The target is calmodulin 2 from birds (Neognathae): MLPLADQLTEEQIAEFKEAFSLFDKDGDGTITTKELGTVMRSLGQNPTEAELQDMINEVDADGNGTIDFPEFLTMMARKMKDTDSEEEIREAFRVFDKDGNGYISAAELRHVMTNLGEKLTDEEVDEMIREADIDGDGQVNYEEFVQMMTAK

The starting design is a 66-residue minibinder: SEQELQFIALIWRLRVLEKRDEEDVEERMKELISDFLKRIGGDPAFKLFGLFAYTTVLARYRRRRQ

Backbone model:
């Protein structure tokens, strides 16, 4: 019931608006399948029209075949902060925390990233740990992991 | 699920990149999202979530460099 979107700062909203504008080239306030396709192709993808429509349908609450900024903002706020997102984050943390000790080590992070198909140098792994590690202990606990996934 | 782990990995790496002070940060962000979109397969929800996360991080990175 409590709307998490009301907790966004003016800076966060401005960042989301600028992100939205990367899609909304004509400035009409909507993202169409054509605009989504243009961005996807700039990233080296070749989506079908059906794929683009399926993506739009994930957030198109009023069924008009486009994504407006309120829908974009609601999805971003909900994905990062709602109960379903928190449970997904907890499940992922358990996968990273192989030992179950409440912390993600650099070795555990490297192991998981390798299994996902990522090729990381030791420096890259250490950077990931440092980015998440608020208290500077060289490992990432659950609260730090959640902050990494939800903070803007 | 593996898709959830892939998404989390994307977010984590993007947040690392946005803190860098290098000339090729945007190109590396583009490489990350491109690889993610290929690996995630046919799941439209995760494709959209990943794409929106990418554009949000990119926008934030560009605003900080102004």
């Amino acid at each position: 019931m409590l709307p998490l979107a009301d907790q966004l700062t003016e800076e966060q909203i401005a960042e989301f608006k600028e992100a939205f504008s990367l899609f909304d080239k004509d400035g009409d306030g909507t993202i169409t399948t054509k605009e989504l396709g243009t961005v996807m192709r700039s990233l080296g993808q070749n989506p079908t029209e059906a794929e683009l429509q399926d993506m739009i349908n994930e957030v198109d609450a009023d069924g008009n075949g486009t994504i407006d900024f309120p829908e974009f903002l609601t999805m971003m706020a909900r994905k990062m902060k709602d109960t379903d997102s928190e449970e997904e984050i907890r499940e992922a943390f358990r996968v990273f925390d192989k030992d179950g000790n409440g912390y993600i080590s650099a070795a555990e992070l490297r192991h998981v990233m390798t299994n996902l198909g990522e090729k990381l140098t030791d420096e890259e792994v250490d950077e990931m740990i440092r980015e998440a590690d608020i208290d500077g202990d060289g490992q990432v606990n659950y609260e730090e992991f959640v902050q990494m996934m939800t903070a803007k | 699920s593996e898709q959830e782990l892939q998404f989390i990995a994307l977010i984590w790496r993007l947040r690392v990149l946005e803190k860098r002070d290098e000339e090729d940060v945007e190109e590396r962000m583009k490489e990350l999202i491109s690889d993610f979109l290929k690996r995630i397969g046919g799941d439209p929800a995760f494709k959209l979530f990943g794409l929106f996360a990418y554009t949000t991080v990119l926008a934030r990175y560009r605003r900080r460099r102004q």

The site spans both lobes of calmodulin, each offering a methionine-rich hydrophobic pocket edged with glutamates. The binder's first helix lies in the C-terminal lobe, its third lies in the N-terminal lobe, and its second passes the target's Leu43 and Gln45. All structures and effects on binding here are computed, plausible guesses that have not been measured. Each step changes the binder, starting from the best design so far, and only improvements are carried forward.

Q: Binder Leu37, in the second helix, rests against the target's Met40, Leu43 and Gln45. Does changing leucine 37 to glycine raise binding?

A: It doesn't; predicted binding falls. Gly37 only grazes Gln45. Removing the side chain probably uncovers a hydrophobic patch, and glycine may also loosen the helix.

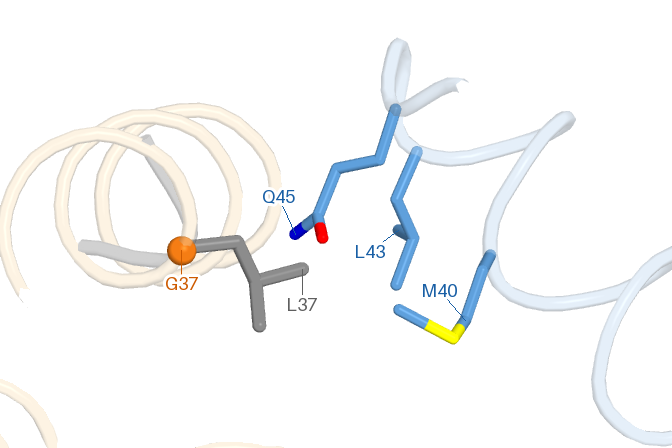
Leucine 37 to glycine beside the target's Met40, Leu43 and Gln45, with the old side chain gray, the new one orange and target residues blue. These views use one predicted model apiece and draw its polar contacts as dashes; the text goes by what most predictions agree on, which may be fewer bonds.

Q: Binder Ala9, in the first helix, touches the target's Met113. Imagine a version differing only by alanine 9 to phenylalanine. How would its affinity compare?

A: Predicted affinity is lower. The ring also reaches the target's Glu118, Leu120 and Met128, but binder Trp12 loses the target's Phe96 and Val140, and binder Ile8 loses Ala92. So much bulk may disturb how the helix sits.

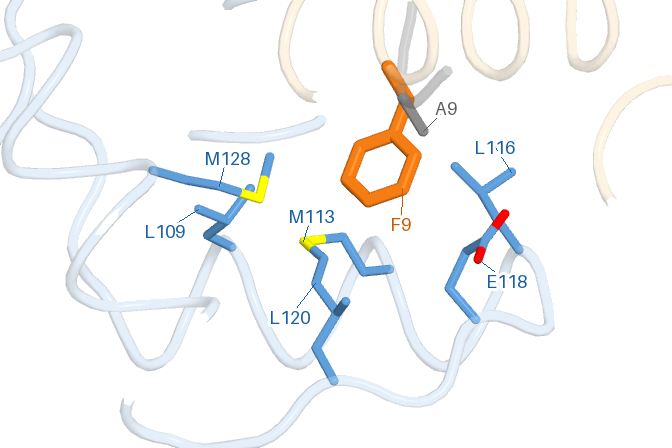
Alanine 9 to phenylalanine near the target's Met113, Glu118, Leu120 and Met128.

Q: Binder Lys19 lies against the target's Glu131, Leu37 covers the Met40 and Leu43 patch, and binder Phe46 has no lasting contact. Do lysine 19 to arginine, leucine 37 to alanine and phenylalanine 46 to histidine make a better or worse binder?

A: A worse one, by prediction. Arg19 forms a salt bridge with Glu131 and His46 brushes the target's Lys79, but Ala37 keeps only Gln45. Losing the leucine is a plausible cause, though this step cannot separate the changes.

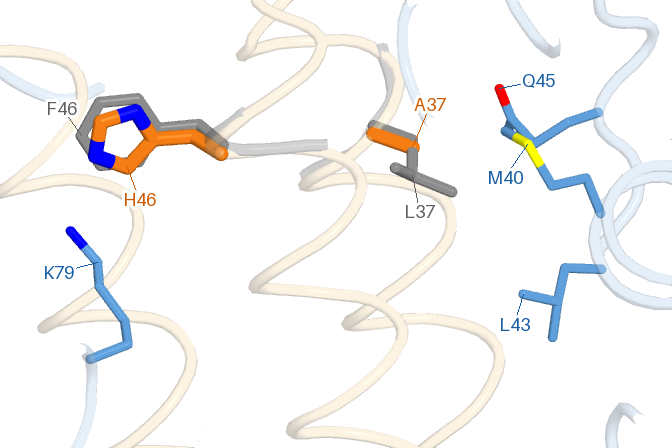
Leucine 37 to alanine and phenylalanine 46 to histidine, with the target's Met40, Leu43, Gln45 and Lys79.

Q: Binder Ala9 meets the target's Met113; in the third helix, Lys47 meets the target's Met55, and Thr56 its Phe16 and Met76. Does binding get worse or better with alanine 9 to isoleucine, lysine 47 to serine and threonine 56 to serine?

A: Most likely neither, as modelled. Ile9 adds the target's Phe96, Ser47 keeps Met55, and Ser56 gives up Met76. Small gains and losses may cancel.

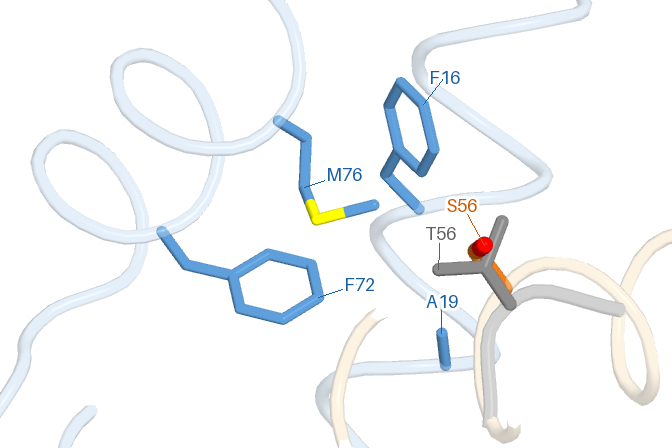
Threonine 56 to serine near the target's Phe16 and Met76.

Q: Does alanine 9 to isoleucine alone, at that contact with the target's Met113, raise binding?

A: It doesn't; predicted binding is flat. Ile9 again reaches the target's Phe96, while binder Arg13 loses Met113 and its salt bridge to the target's Glu124. Isoleucine seems to fit, but only by trading contacts.

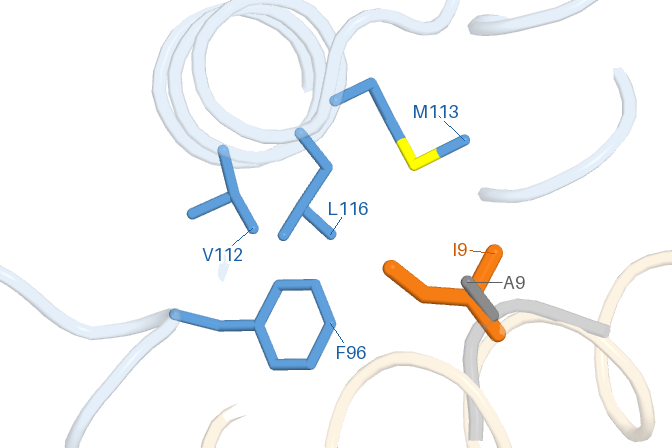
Alanine 9 to isoleucine beside the target's Phe96 and Met113.

Q: Binder Lys38, in the second helix, skims the target's Gln45. How would a version with lysine 38 to glutamine compare?

A: Its computed affinity is roughly unchanged. Gln38 makes the same faint contact, so the charge here probably matters little.

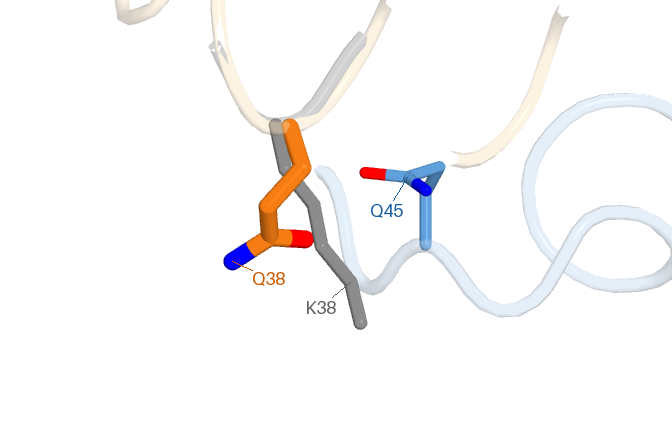
Lysine 38 to glutamine near the target's Gln45.

Q: Binder Phe7, Lys30 and Leu58, one in each helix, touch the target's Lys79, Leu43 and, faintly, Leu22, respectively. Do phenylalanine 7 to histidine, lysine 30 to arginine and leucine 58 to serine make a better or worse binder?

A: Neither; the prediction stays comparable. Arg30 keeps Leu43, while His7 and Ser58 make no lasting contact. The two hydrophobic side chains removed were probably peripheral.

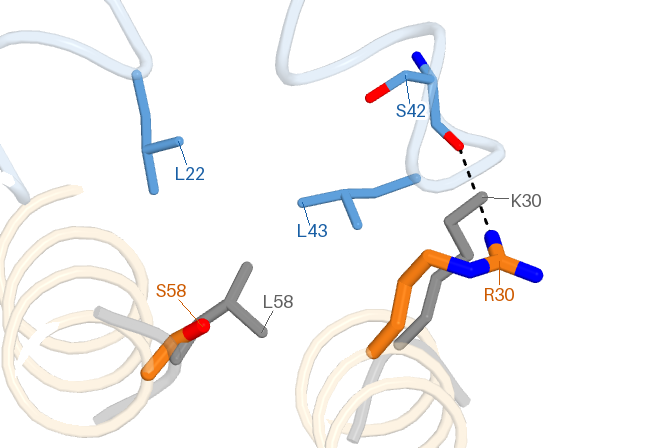
Lysine 30 to arginine and leucine 58 to serine, with the target's Leu22, Ser42 and Leu43.

Q: Binder Leu5, early in the first helix, nestles among the target's Ala92, Val95, Phe96 and Leu116. Does binding get worse or better with leucine 5 to arginine?

A: Worse, the prediction says. Arg5 loses Ala92 and Phe96. Although calmodulin is acidic overall, this spot is nonpolar and probably accommodates a charge poorly.

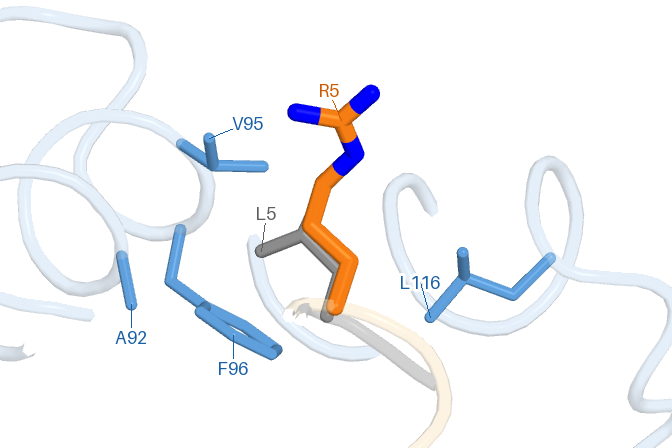
Leucine 5 to arginine among the target's Ala92, Val95, Phe96 and Leu116.

Q: Binder Leu5 fills that same hollow, Ala9 touches the target's Met113, and binder Arg20, in a loop, pairs with the target's Glu127. Do leucine 5 to methionine, alanine 9 to valine and arginine 20 to tyrosine raise binding?

A: They don't; modelled binding holds level. Met5 keeps all of leucine's partners, Val9 adds the target's Leu116, and Tyr20 replaces the salt bridge with a hydrogen bond and packing against Glu127. Each appears to be a workable substitute.

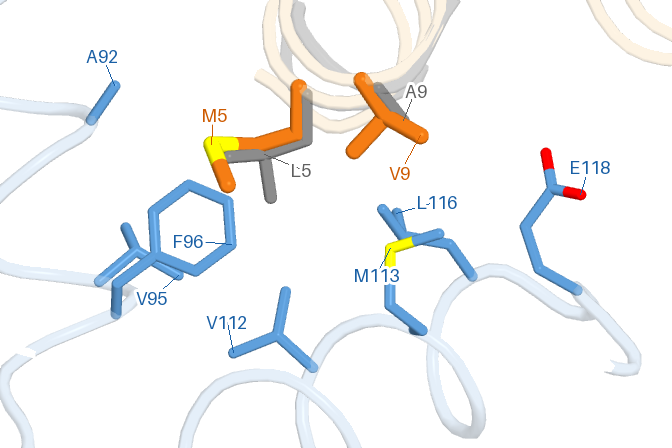
Leucine 5 to methionine and alanine 9 to valine, with the target's Val95, Phe96, Met113 and Leu116.

Q: Binder Lys47, near the start of the third helix, leans on the target's Met55. Imagine only lysine 47 to arginine. How would affinity compare?

A: Predicted affinity is higher, and this becomes the best design so far. Arg47 keeps Met55 and adds a salt bridge to the target's Glu51, while binder Pro44 gains the target's Glu58. Arginine's longer reach and broad charged tip probably make the pairing possible.

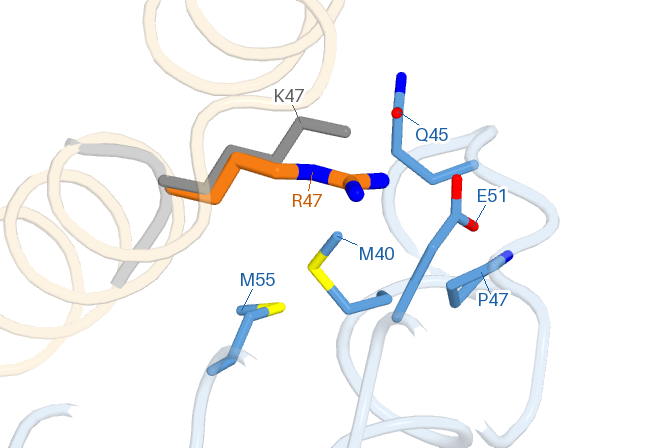
Lysine 47 to arginine beside the target's Glu51 and Met55.

Q: With Arg47 in place, binder Lys30 touches the target's Leu43 and hydrogen-bonds to its Ser42 backbone. Binder Thr56 meets the target's Phe16 and Met76, and binder Ala59 its Glu18 and Ala19. Do lysine 30 to glutamate, threonine 56 to valine and alanine 59 to valine make a better or worse binder?

A: Neither, by prediction. Glu30 loses the hydrogen bond, Val56 keeps threonine's partners, and Val59 adds the target's Glu15. These modest shifts seem to add up to little.

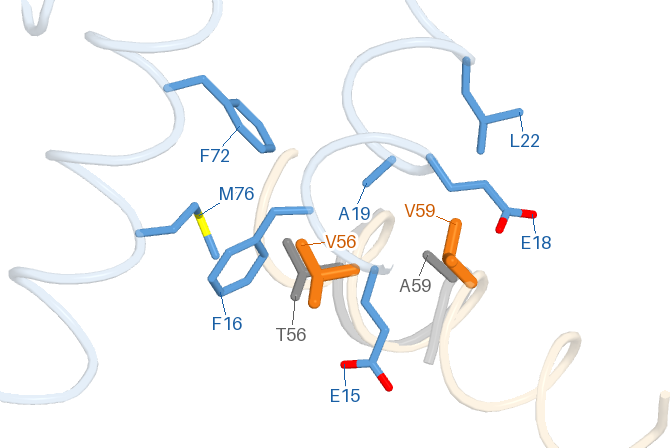
Alanine 59 to valine and threonine 56 to valine, with the target's Glu15, Phe16, Glu18, Ala19 and Met76.

Q: Does binding get worse or better with just lysine 30 to glutamate, beside the target's Ser42 and Leu43?

A: Most likely neither, as computed. Glu30 still lies on Leu43 without bonding to Ser42. Lysine, arginine and glutamate all make that Leu43 contact, suggesting that the side chain's stem matters more than its charge.

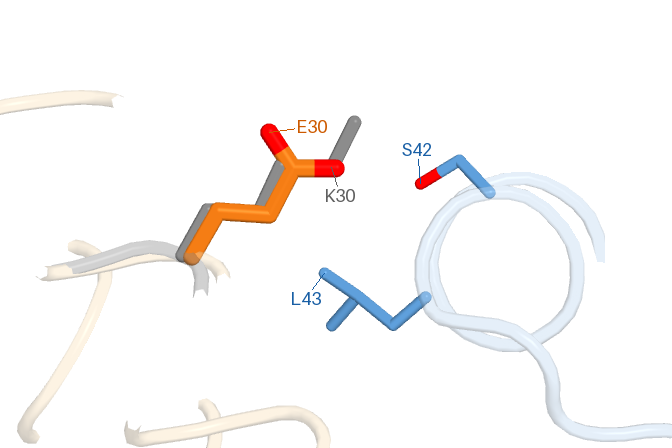
Lysine 30 to glutamate near the target's Ser42 and Leu43.

Q: In the first helix, binder Glu2 grazes the target's Leu116, and binder Glu4 touches its Glu88 and lies near its Glu91. Binder Ser34 hydrogen-bonds to the target's Leu43 backbone. Do glutamate 2 to alanine, glutamate 4 to proline and serine 34 to alanine raise binding?

A: They do in the prediction, and all three join Arg47 in the best design so far. Ala2 still grazes Leu116, Pro4 has no lasting contact, and Ala34 lightly touches the target's Leu43 and Gln45. Relief of repulsion between glutamates is a likely reason, and proline is often tolerated in a helix's first turn, but no single change can be credited.

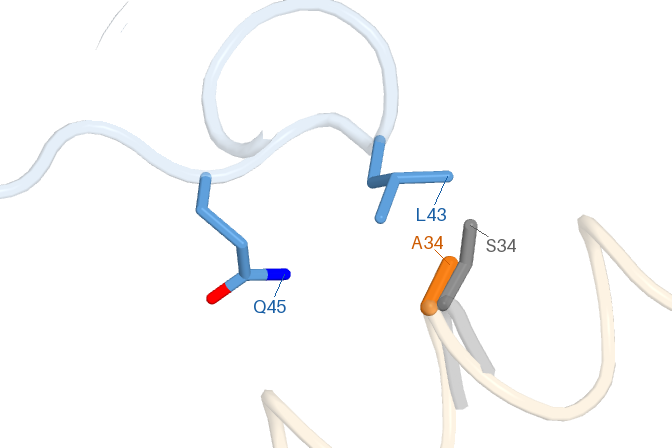
Serine 34 to alanine beside the target's Leu43 and Gln45.

Q: Binder Thr56 now touches only the target's Phe16. How would a version with threonine 56 to valine compare?

A: Expected affinity is comparable. Val56 adds the target's Ala19 and Met76, while binder Leu37 and Leu51 lose the target's Leu43 and Val39, respectively. Position 56 seems to accept small side chains, polar or not.

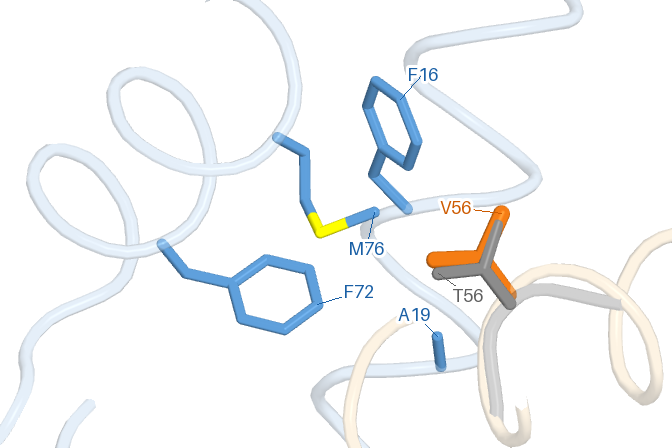
Threonine 56 to valine near the target's Phe16, Ala19 and Met76.

Q: Binder Ile8 contacts the target's Phe145 and Met149. Binder Arg13 lies along the target's Met113, Leu120 and Met128 and pairs with its Glu118. Binder Leu48 sits against the target's Met55, Val59 and Ile67. Do isoleucine 8 to valine, arginine 13 to glutamate and leucine 48 to phenylalanine make a better or worse binder?

A: A much worse one, by prediction. Val8 adds the target's Phe96, but Glu13 puts a negative charge beside Glu118. Phe48 reaches the target's Phe72, while binder Phe52 loses the target's Ile31, Ile67 and Met75. Repulsion and pocket crowding are both plausible, and their shares are unknown.

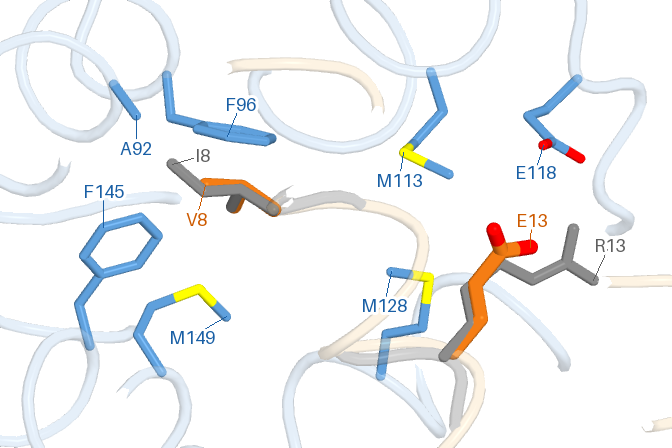
Arginine 13 to glutamate and isoleucine 8 to valine, with the target's Phe96, Glu118, Phe145 and Met149.

Q: Binder Arg15 hydrogen-bonds to the backbone of the target's Met148 and Ala151; binder Asp35 and Gly42 make no lasting contact. Does binding get worse or better with arginine 15 to lysine, aspartate 35 to serine and glycine 42 to threonine?

A: Neither, according to the prediction. Lys15 keeps the backbone bonds and touches the target's Glu131, Ser35 stays clear, and Thr42 just brushes its Glu51. Lysine apparently can do arginine's job here.

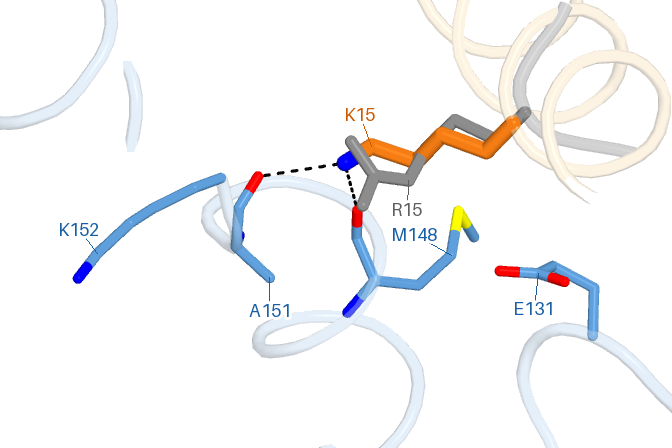
Arginine 15 to lysine near the target's Glu131, Met148 and Ala151.

Q: Binder Arg13 pairs with the target's Glu118, binder Ala45 touches its Glu58, and binder Thr55 meets its Ala19, Leu22 and Phe23. Do arginine 13 to methionine, alanine 45 to lysine and threonine 55 to alanine raise binding?

A: They don't; computed binding is flat. Met13 loses the salt bridge but still lies against the target's Met113 and Met128. Lys45 keeps Glu58, and Ala55 loses Leu22, which binder Tyr54 picks up. Position 13 may not need a positive charge if packing is preserved.

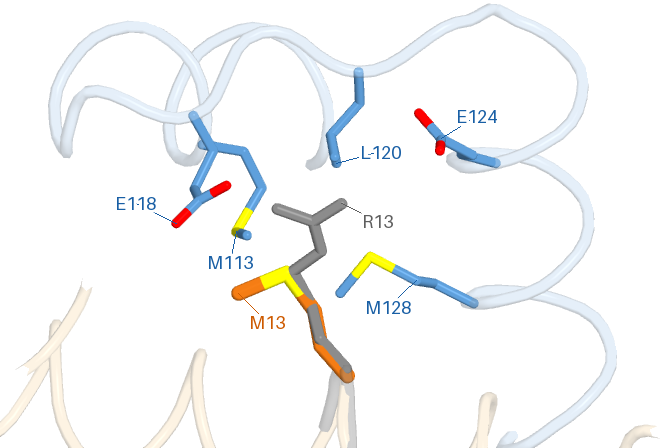
Arginine 13 to methionine among the target's Met113, Glu118 and Met128.

Q: Binder Phe49, in the third helix, rests on the target's Met75 and Lys79. Imagine only phenylalanine 49 to glutamate. How would affinity compare?

A: Predicted affinity is about the same. Glu49 keeps Met75, which binder Leu48 now also reaches, and loses Lys79. The position probably sits at the pocket's rim, where a charge can stay in water.

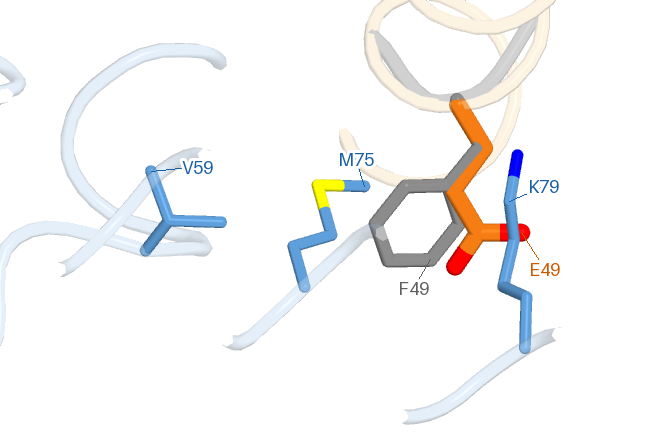
Phenylalanine 49 to glutamate near the target's Met75 and Lys79.

Q: Binder Leu37 now contacts the target's Leu43 and Gln45. Does leucine 37 to alanine alone make a better or worse binder?

A: A worse one, as modelled. Ala37 keeps only Gln45, and binder Leu51 loses the target's Val39. Since alanine favors helices yet fares poorly like glycine, the missing hydrophobic bulk is the likelier explanation.

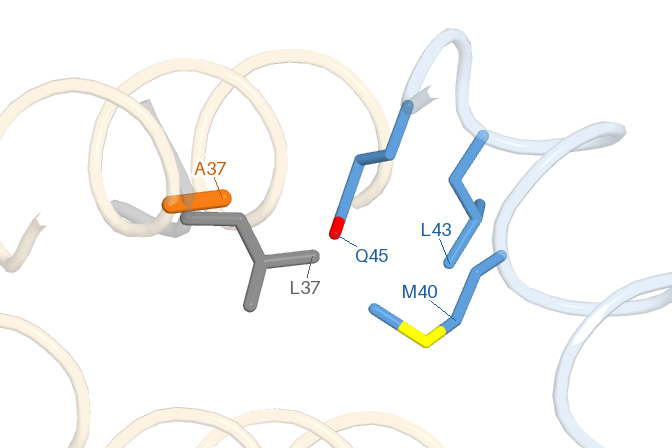
Leucine 37 to alanine beside the target's Met40, Leu43 and Gln45.

The best design overall carries glutamate 2 to alanine, glutamate 4 to proline, serine 34 to alanine and lysine 47 to arginine. It is predicted to bind far better than the start, with a confidently modelled interface.

Its sequence is: SAQPLQFIALIWRLRVLEKRDEEDVEERMKELIADFLKRIGGDPAFRLFGLFAYTTVLARYRRRRQ

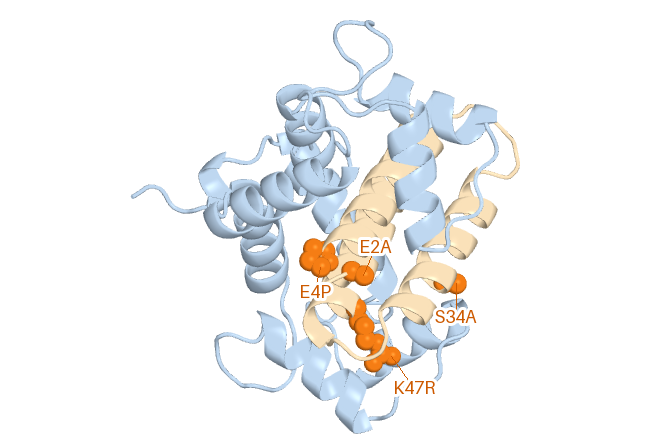
The final complex, with the target pale blue, the binder pale orange and side chains that differ from the start as orange spheres.

For this target, the predictions favor a hydrophobic anchor in each lobe. Binder Trp12 fills the C-terminal pocket around the target's Phe96, Met128 and Phe145, supported by binder Leu5 and Ile8. Binder Phe52 fills the N-terminal pocket around the target's Phe23, Ile67 and Phe72, supported by binder Leu48 and Leu51. Neither anchor was changed, so their importance is inferred from contacts.

Elsewhere on the binder, the predictions favor leucine or methionine at 5, a small or aliphatic side chain at 9, leucine's bulk at 37, and arginine at 47 to reach the target's Glu51. Positions 30, 38, 49 and 56 appear forgiving. They disfavor arginine at 5, phenylalanine at 9, and glycine or alanine at 37. Less certainly, since these changes came in groups, they argue against acids at 4 and 13, which face target glutamates, and against a ring at 48 that may crowd the anchor.